Scientist: The surface our nanobody covers is a largely helical, hydrophobic patch with an adjoining loop and charged residues at its edges. It belongs to a phage late-transcription coactivator from Archaea, possibly just one domain of it.

The target sequence is: MPLQTQTSAEFFTKIQELVQETRLSYMDAVLHYCDQNGMEPETAAQLVNTKLKAQIREEAEELNFFPKTAKLPI

The starting nanobody is: EVQLLESGGGLVQPGGSLRLSCAASGFSINTDPSSWVRQAPGKGPEWVSGIIPLIGETYYAASVKGRFTISRDNSKNTLYLQMNSLRAEDTAVYYCARVIRSGTKLIYDPRGQGTLVTVSS

Folding the sequences together gives this model.
Amino acid sequence: MPLQTQTSAEFFTKIQELVQETRLSYMDAVLHYCDQNGMEPETAAQLVNTKLKAQIREEAEELNFFPKTAKLPI
Amino acid sequence: EVQLLESGGGLVQPGGSLRLSCAASGFSINTDPSSWVRQAPGKGPEWVSGIIPLIGETYYAASVKGRFTISRDNSKNTLYLQMNSLRAEDTAVYYCARVIRSGTKLIYDPRGQGTLVTVSS
Repeated sequence: MPLQTQTSAEFFTKIQELVQETRLSYMDAVLHYCDQNGMEPETAAQLVNTKLKAQIREEAEELNFFPKTAKLPI
Repeated sequence: EVQLLESGGGLVQPGGSLRLSCAASGFSINTDPSSWVRQAPGKGPEWVSGIIPLIGETYYAASVKGRFTISRDNSKNTLYLQMNSLRAEDTAVYYCARVIRSGTKLIYDPRGQGTLVTVSS
């Protein structure tokens, strides 16, 4: 285990900064952070706090992950 | 390159169950939002279920909620759809799809041929 532990609050702050710098969505910012830092997405999921989860959930709702019907372009 | 291979479809009686599988390559089921979509004969495509791995949340169309369960197996990079209490209206070709953001829109990117589910007595 690395000696450098990252709290979920510190992780959220890092992701907020990345969103501001890159204009990515919160979800994409987390994945980008994982790629940059060699972090497994499952590890990142464990660091997602209530505030970050709420942001990602709000984005998913905005993008209609919950449509009553989804019209595909075909 | 992204490839999706659906399997597990077949003929089943109303009230029966099936489990669909989607083997993914070229992207990770653990990172990207993924969905099941279906297309019934003579109808347009319909979103069925989705999963957001980063927050561990699963989502369902009202027509299948309580009957279908989306899940994944990280070690096999495979997405599943457990379908219970099947009805004739569930008859369709089922596709798994990666969810891709393009600007302000989501694009459901089905790359496979799908797997046919027929629910008939």

Colleague: Every gain, loss or lack of change I describe is a computational estimate, as are the structures, and nothing is measured. Numbering runs sequentially along each chain, without an antibody scheme. Each step is compared with the working design, the best so far.

Scientist: How would binding shift if the binder took on D32Y and R101F?

Colleague: It would probably strengthen greatly, so both mutations enter the working design. In CDR3, R101 hydrogen-bonds to target S25, whereas F101 lies against target M27, A60, L63 and F65. In CDR1, Y32 rests on target L31, which D32 only grazes. Rings plausibly suit this greasy surface better than charges, though I cannot divide the credit.

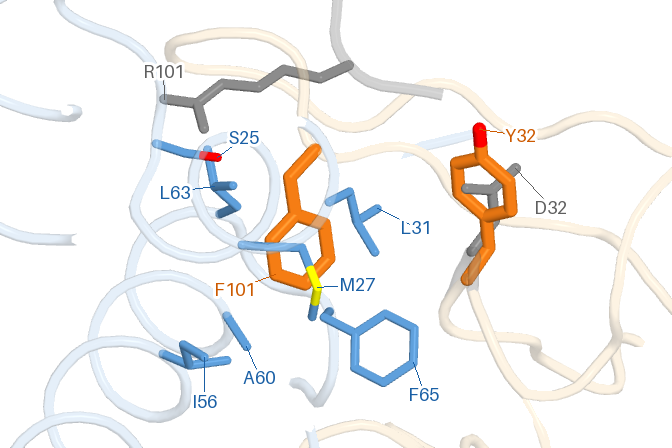
R101F and D32Y are shown with old side chains gray, new ones orange, and target residues, including M27, L31, L63 and F65, blue. Each close-up shows one of several predicted models, with close polar atoms joined by dashes; the description keeps to bonds found in a majority of the models.

Scientist: Would you keep the variant with L54I and G103P, or drop it?

Colleague: Keep it; predicted binding improves. In CDR2, I54 retains target M27 and V30 and trades target A45 for P41. P103, like the glycine, only skims the target, but the binder's F101 backbone gains a hydrogen bond to target S25. Proline may steady CDR3.

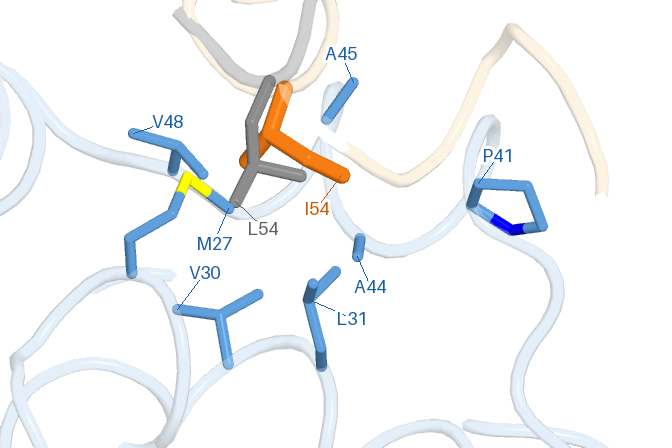
L54I is shown with target M27, V30, P41 and A45.

Scientist: Would T31V and I52W strengthen the binder's grip?

Colleague: No, the modelled grip weakens sharply. In the working design, T31 meets target L31 and I52 meets target F65. The variant cannot be placed reliably, so its contacts are unknown. Tryptophan may be too bulky at 52.

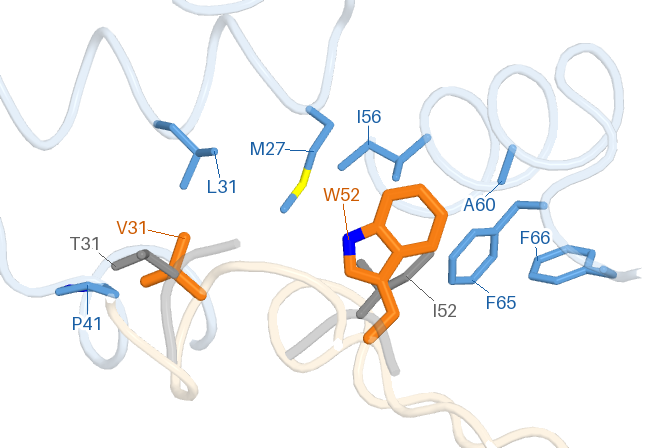
I52W and T31V are shown with target M27, L31, P41 and F65.

Scientist: How would binding shift with S35R and Y59T?

Colleague: It would probably stay about level, and the working design stands. S35 hardly reaches target F65, while R35 leans on it and hydrogen-bonds to the target backbone at N64 and F65. T59 keeps the tyrosine's contacts with target F65 and F66. However, framework W47 loses its hydrogen bond to target F65 and its contact with target F66, perhaps cancelling the gains.

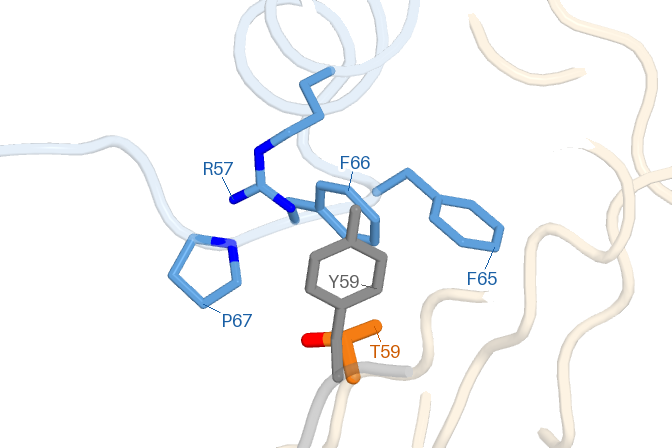
Y59T is shown with target F65, F66 and P67.

Scientist: Would you keep or drop E57Y with T104V?

Colleague: Drop it; predicted binding suffers badly. Binder E57 forms a salt bridge with target R57, and tyrosine preserves the touch but loses the charge pairing. Residue 104 just brushes target L63 either way, making the lost bridge the likelier cause.

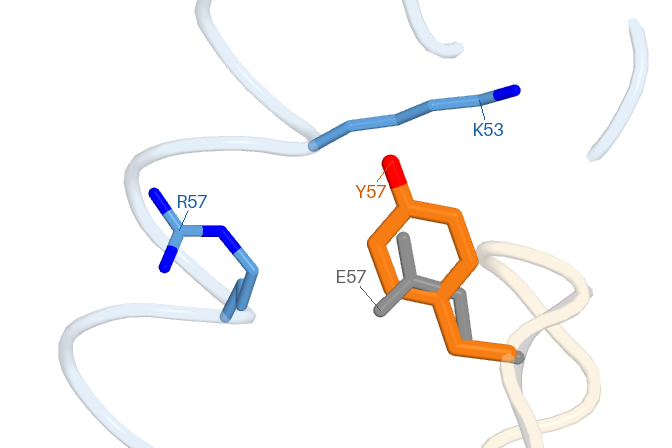
E57Y is shown with target K53 and R57.

Scientist: Would T31S and I54R tighten the hold?

Colleague: No, it is expected to loosen greatly. T31 sits against target L31, and I54 against target M27, V30 and P41. No dependable arrangement emerges for the variant, but burying arginine's charge among those nonpolar groups could be costly.

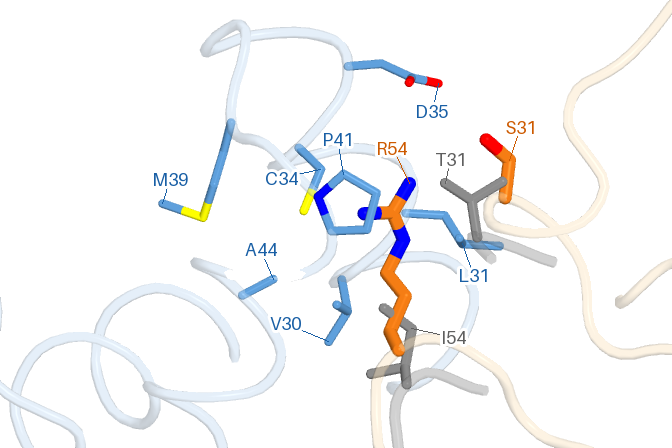
I54R and T31S are shown with target V30, L31 and P41.

Scientist: What would P33F and L106I do to binding?

Colleague: It would likely weaken a great deal. F33 keeps proline's contacts with target M27 and F65, while I106 keeps target F65 but loses target L63. The binder's W47 and F101 lose their hydrogen bonds, and Y32 leaves target L31. Although binder Y108 gains contacts, I suspect the loops fit less well.

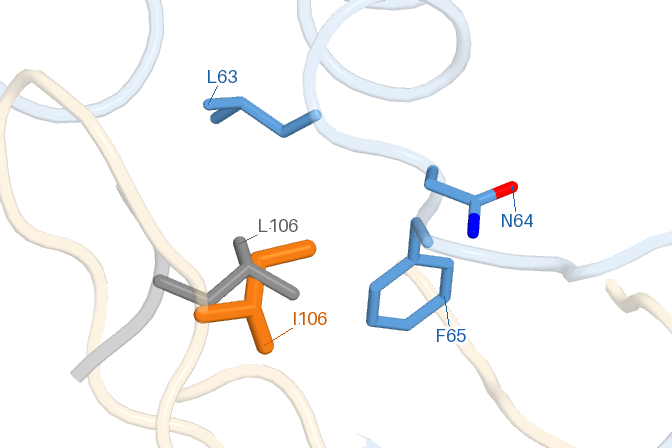
L106I is shown with target L63, N64 and F65.

Scientist: Is P33T with S102N one to keep or drop?

Colleague: Drop it; computed binding falls steeply. T33 loses proline's contact with target M27, and residue 102 stays peripheral. Binder F101 also comes away from target L63 and F65, suggesting a disturbance at the hydrophobic centre.

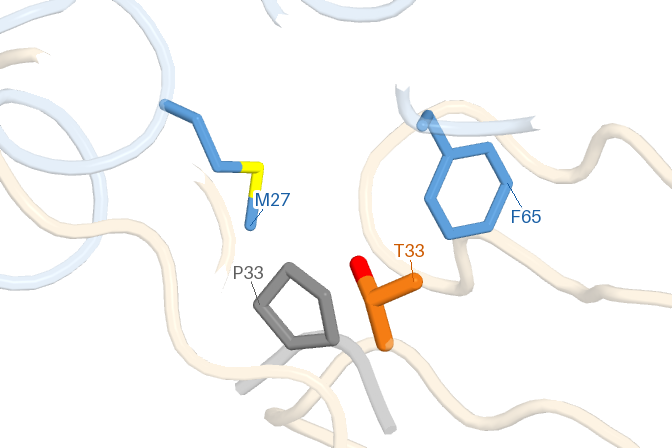
P33T is shown with target M27 and F65.

Scientist: Would G50W and I52F strengthen the grip?

Colleague: No, the predicted grip is far weaker. G50 lies at the edge of target F65, and I52 presses against it. The variant has no trustworthy placement, but two added rings could overcrowd this part of CDR2.

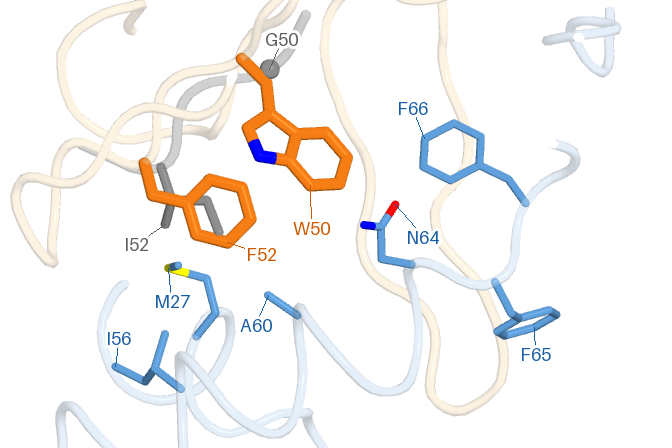
I52F and G50W are shown with target M27, F65 and F66.

Scientist: How would binding respond to Y32S and G50N?

Colleague: It would probably drop sharply. S32 scarcely reaches target L31, where the tyrosine rests. N50 gains packing and a backbone hydrogen bond at target F65, but binder W47 loses its own bond there, and binder N30 loses one to target E42. The new contacts apparently fail to repay these losses.

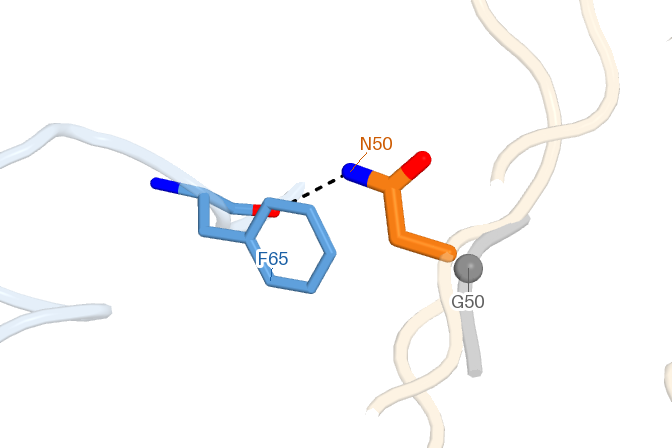
G50N is shown with target F65.

Scientist: Would you keep or drop I52F with I55F?

Colleague: Drop it; expected binding is much poorer. I52 contacts target F65, while I55 nestles against target K53, I56 and R57. The new geometry is uncertain, so I can only infer that rings fit these spaces poorly despite being hydrophobic.

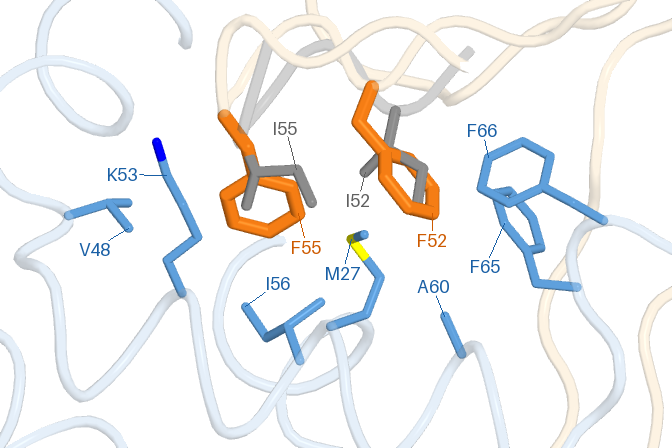
I55F and I52F are shown with target K53, I56 and F65.

Scientist: Would P33A and T104N improve the hold?

Colleague: No, the modelled hold weakens. A33 keeps target F65 but gives up target M27, and residue 104 still only grazes target L63. Proline's shape and rigidity may matter, since phenylalanine, threonine and alanine all accompany losses here.

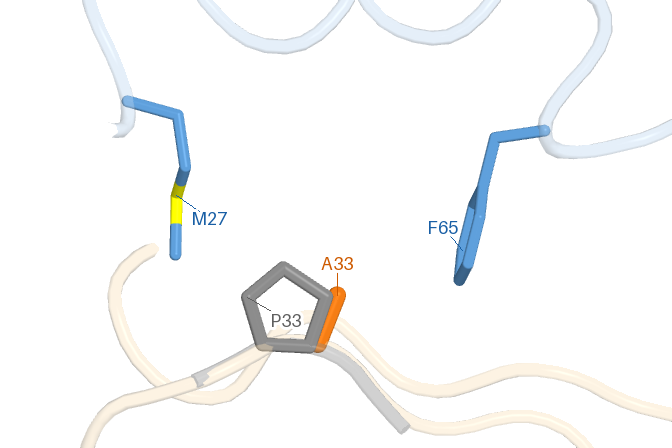
P33A is shown with target M27 and F65.

Scientist: How would binding shift with I55L and Y59N?

Colleague: It would likely weaken. L55 meets the same target residues as isoleucine, but N59 loses target F65 while keeping F66. Binder N30 and W47 lose their hydrogen bonds to target E42 and F65. New framework backbone bonds to target A70 and L72 apparently do not compensate.

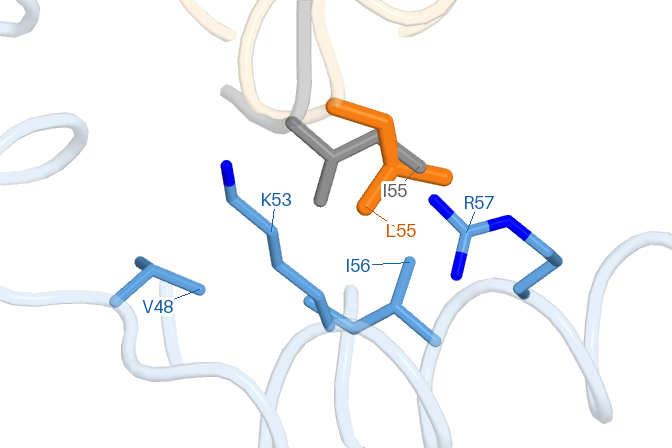
I55L is shown with target K53, I56 and R57.

Scientist: Would you keep or drop T31A with I51V?

Colleague: Keep it; predicted binding improves, and this becomes the working design. Residue 31 moves from target L31 to target P41, and binder N30 gains packing against target E42. Binder E57 loses packing on target R57 but retains the salt bridge. Residue 51 remains marginal to target F65. Alanine may let CDR1 settle better, though either mutation could be responsible.

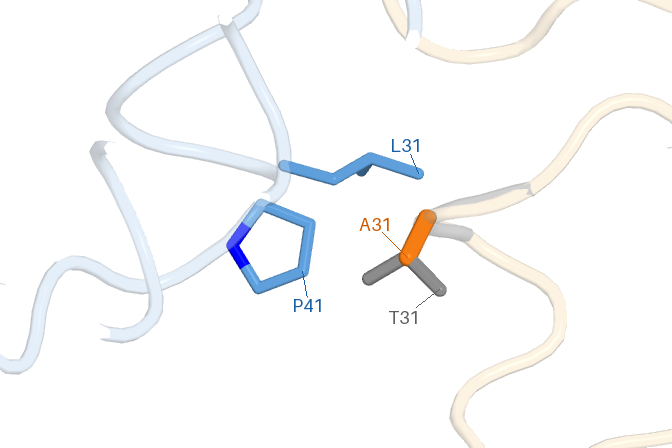
T31A is shown with target L31 and P41.

Scientist: Would I52D and L106I strengthen the grip?

Colleague: No, the computed grip weakens severely. I52 and L106 both lie against target F65, with L106 also reaching target L63. The variant's contacts cannot be assigned reliably. Aspartate beside that ring would plausibly be unfavorable, and L106I may contribute too.

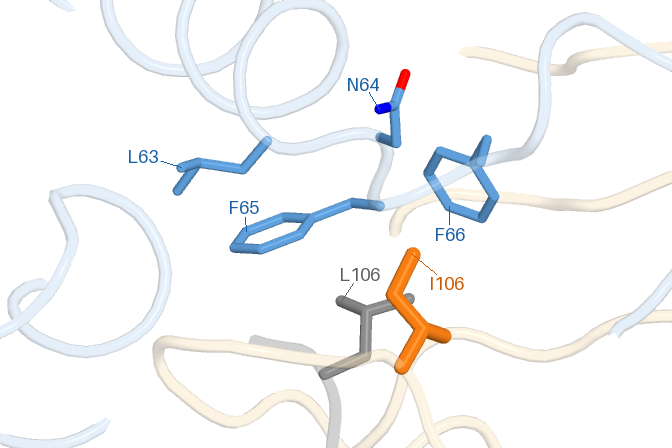
L106I is shown with target L63, N64, F65 and F66.

Scientist: What would G50I and E57R do to binding?

Colleague: It would probably weaken greatly. There is no reliable bound structure, but the binder's glutamate, which pairs with target R57, becomes a positive residue likely to repel it. Isoleucine also adds bulk where G50 skirts target F65.

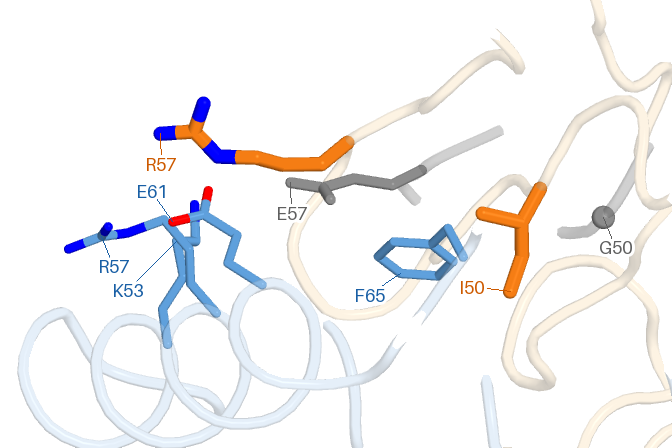
E57R and G50I are shown with target K53, R57, E61 and F65.

Scientist: Would you keep or drop N30M with S35I?

Colleague: Either way; predicted binding hardly shifts, so the working design stays. M30 trades a hydrogen bond to target E42 for contact with target P41, still touching E42. I35 reaches target F65 more fully than serine, while binder I54 loses target V30. These exchanges may balance out.

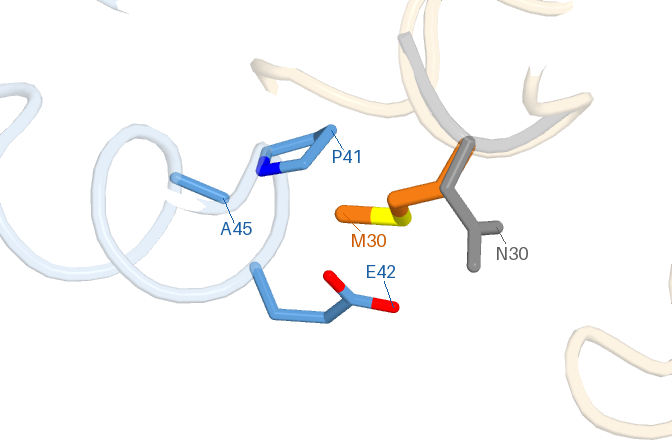
N30M is shown with target P41, E42 and A45.

Scientist: Would I55W and T104W tighten the hold?

Colleague: No, it is expected to be far looser. W55 keeps target K53 and I56 but swaps target R57 for V48, and binder N30 loses packing against target E42. Residue 104 still only skims target L63, so bulk at 55 seems the likelier problem.

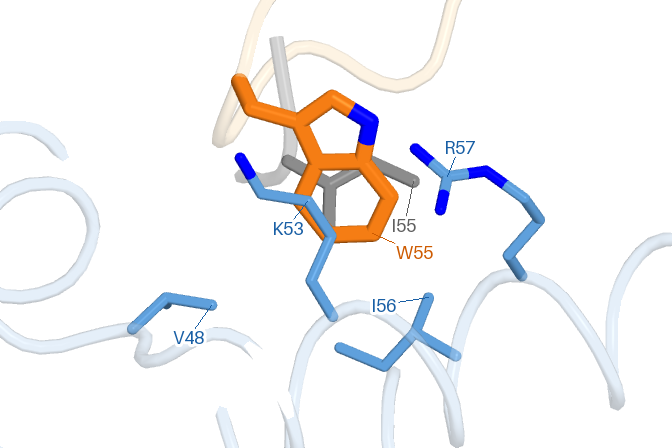
I55W is shown with target V48, K53, I56 and R57.

Scientist: Which design ranks highest overall?

Colleague: The one carrying T31A, D32Y, I51V, L54I, R101F and G103P. It is predicted to bind far better than the start, with a confidently modelled interface.

Its sequence is: EVQLLESGGGLVQPGGSLRLSCAASGFSINAYPSSWVRQAPGKGPEWVSGVIPIIGETYYAASVKGRFTISRDNSKNTLYLQMNSLRAEDTAVYYCARVIFSPTKLIYDPRGQGTLVTVSS

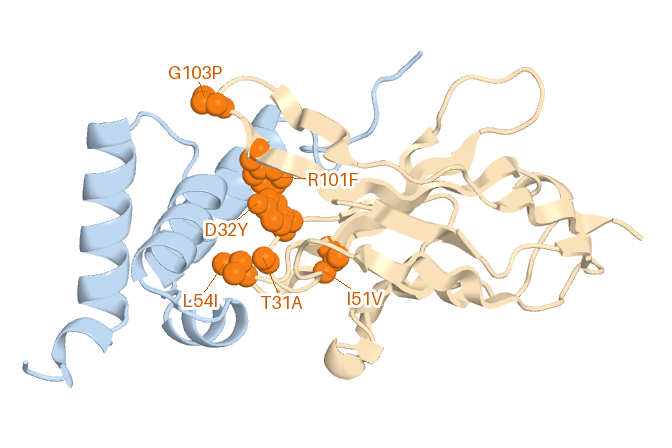
The whole final complex is shown with the target pale blue, the binder pale orange, and side chains that differ from the start as orange spheres.

Scientist: What does this target want from a binder?

Colleague: The predictions favor hydrophobic cover around target M27, L63 and F65, supplied by binder P33, I52, V99, F101 and L106, with W47 and Y59 extending it to target F66. They favor an aromatic residue at binder 32 against target L31, medium aliphatic side chains at 54 and 55 against the target helices, and an acid at 57 facing target R57. Alanine at 31 and proline at 103 also belong to the preferred combination, while 30 and 35 appear tolerant.

The predictions argue against enlarging binder G50, replacing P33, putting rings at 52 or 55, placing charges at 52 or 54, or removing the acid at 57. Because the mutations come in pairs, each preference for a single position remains an inference.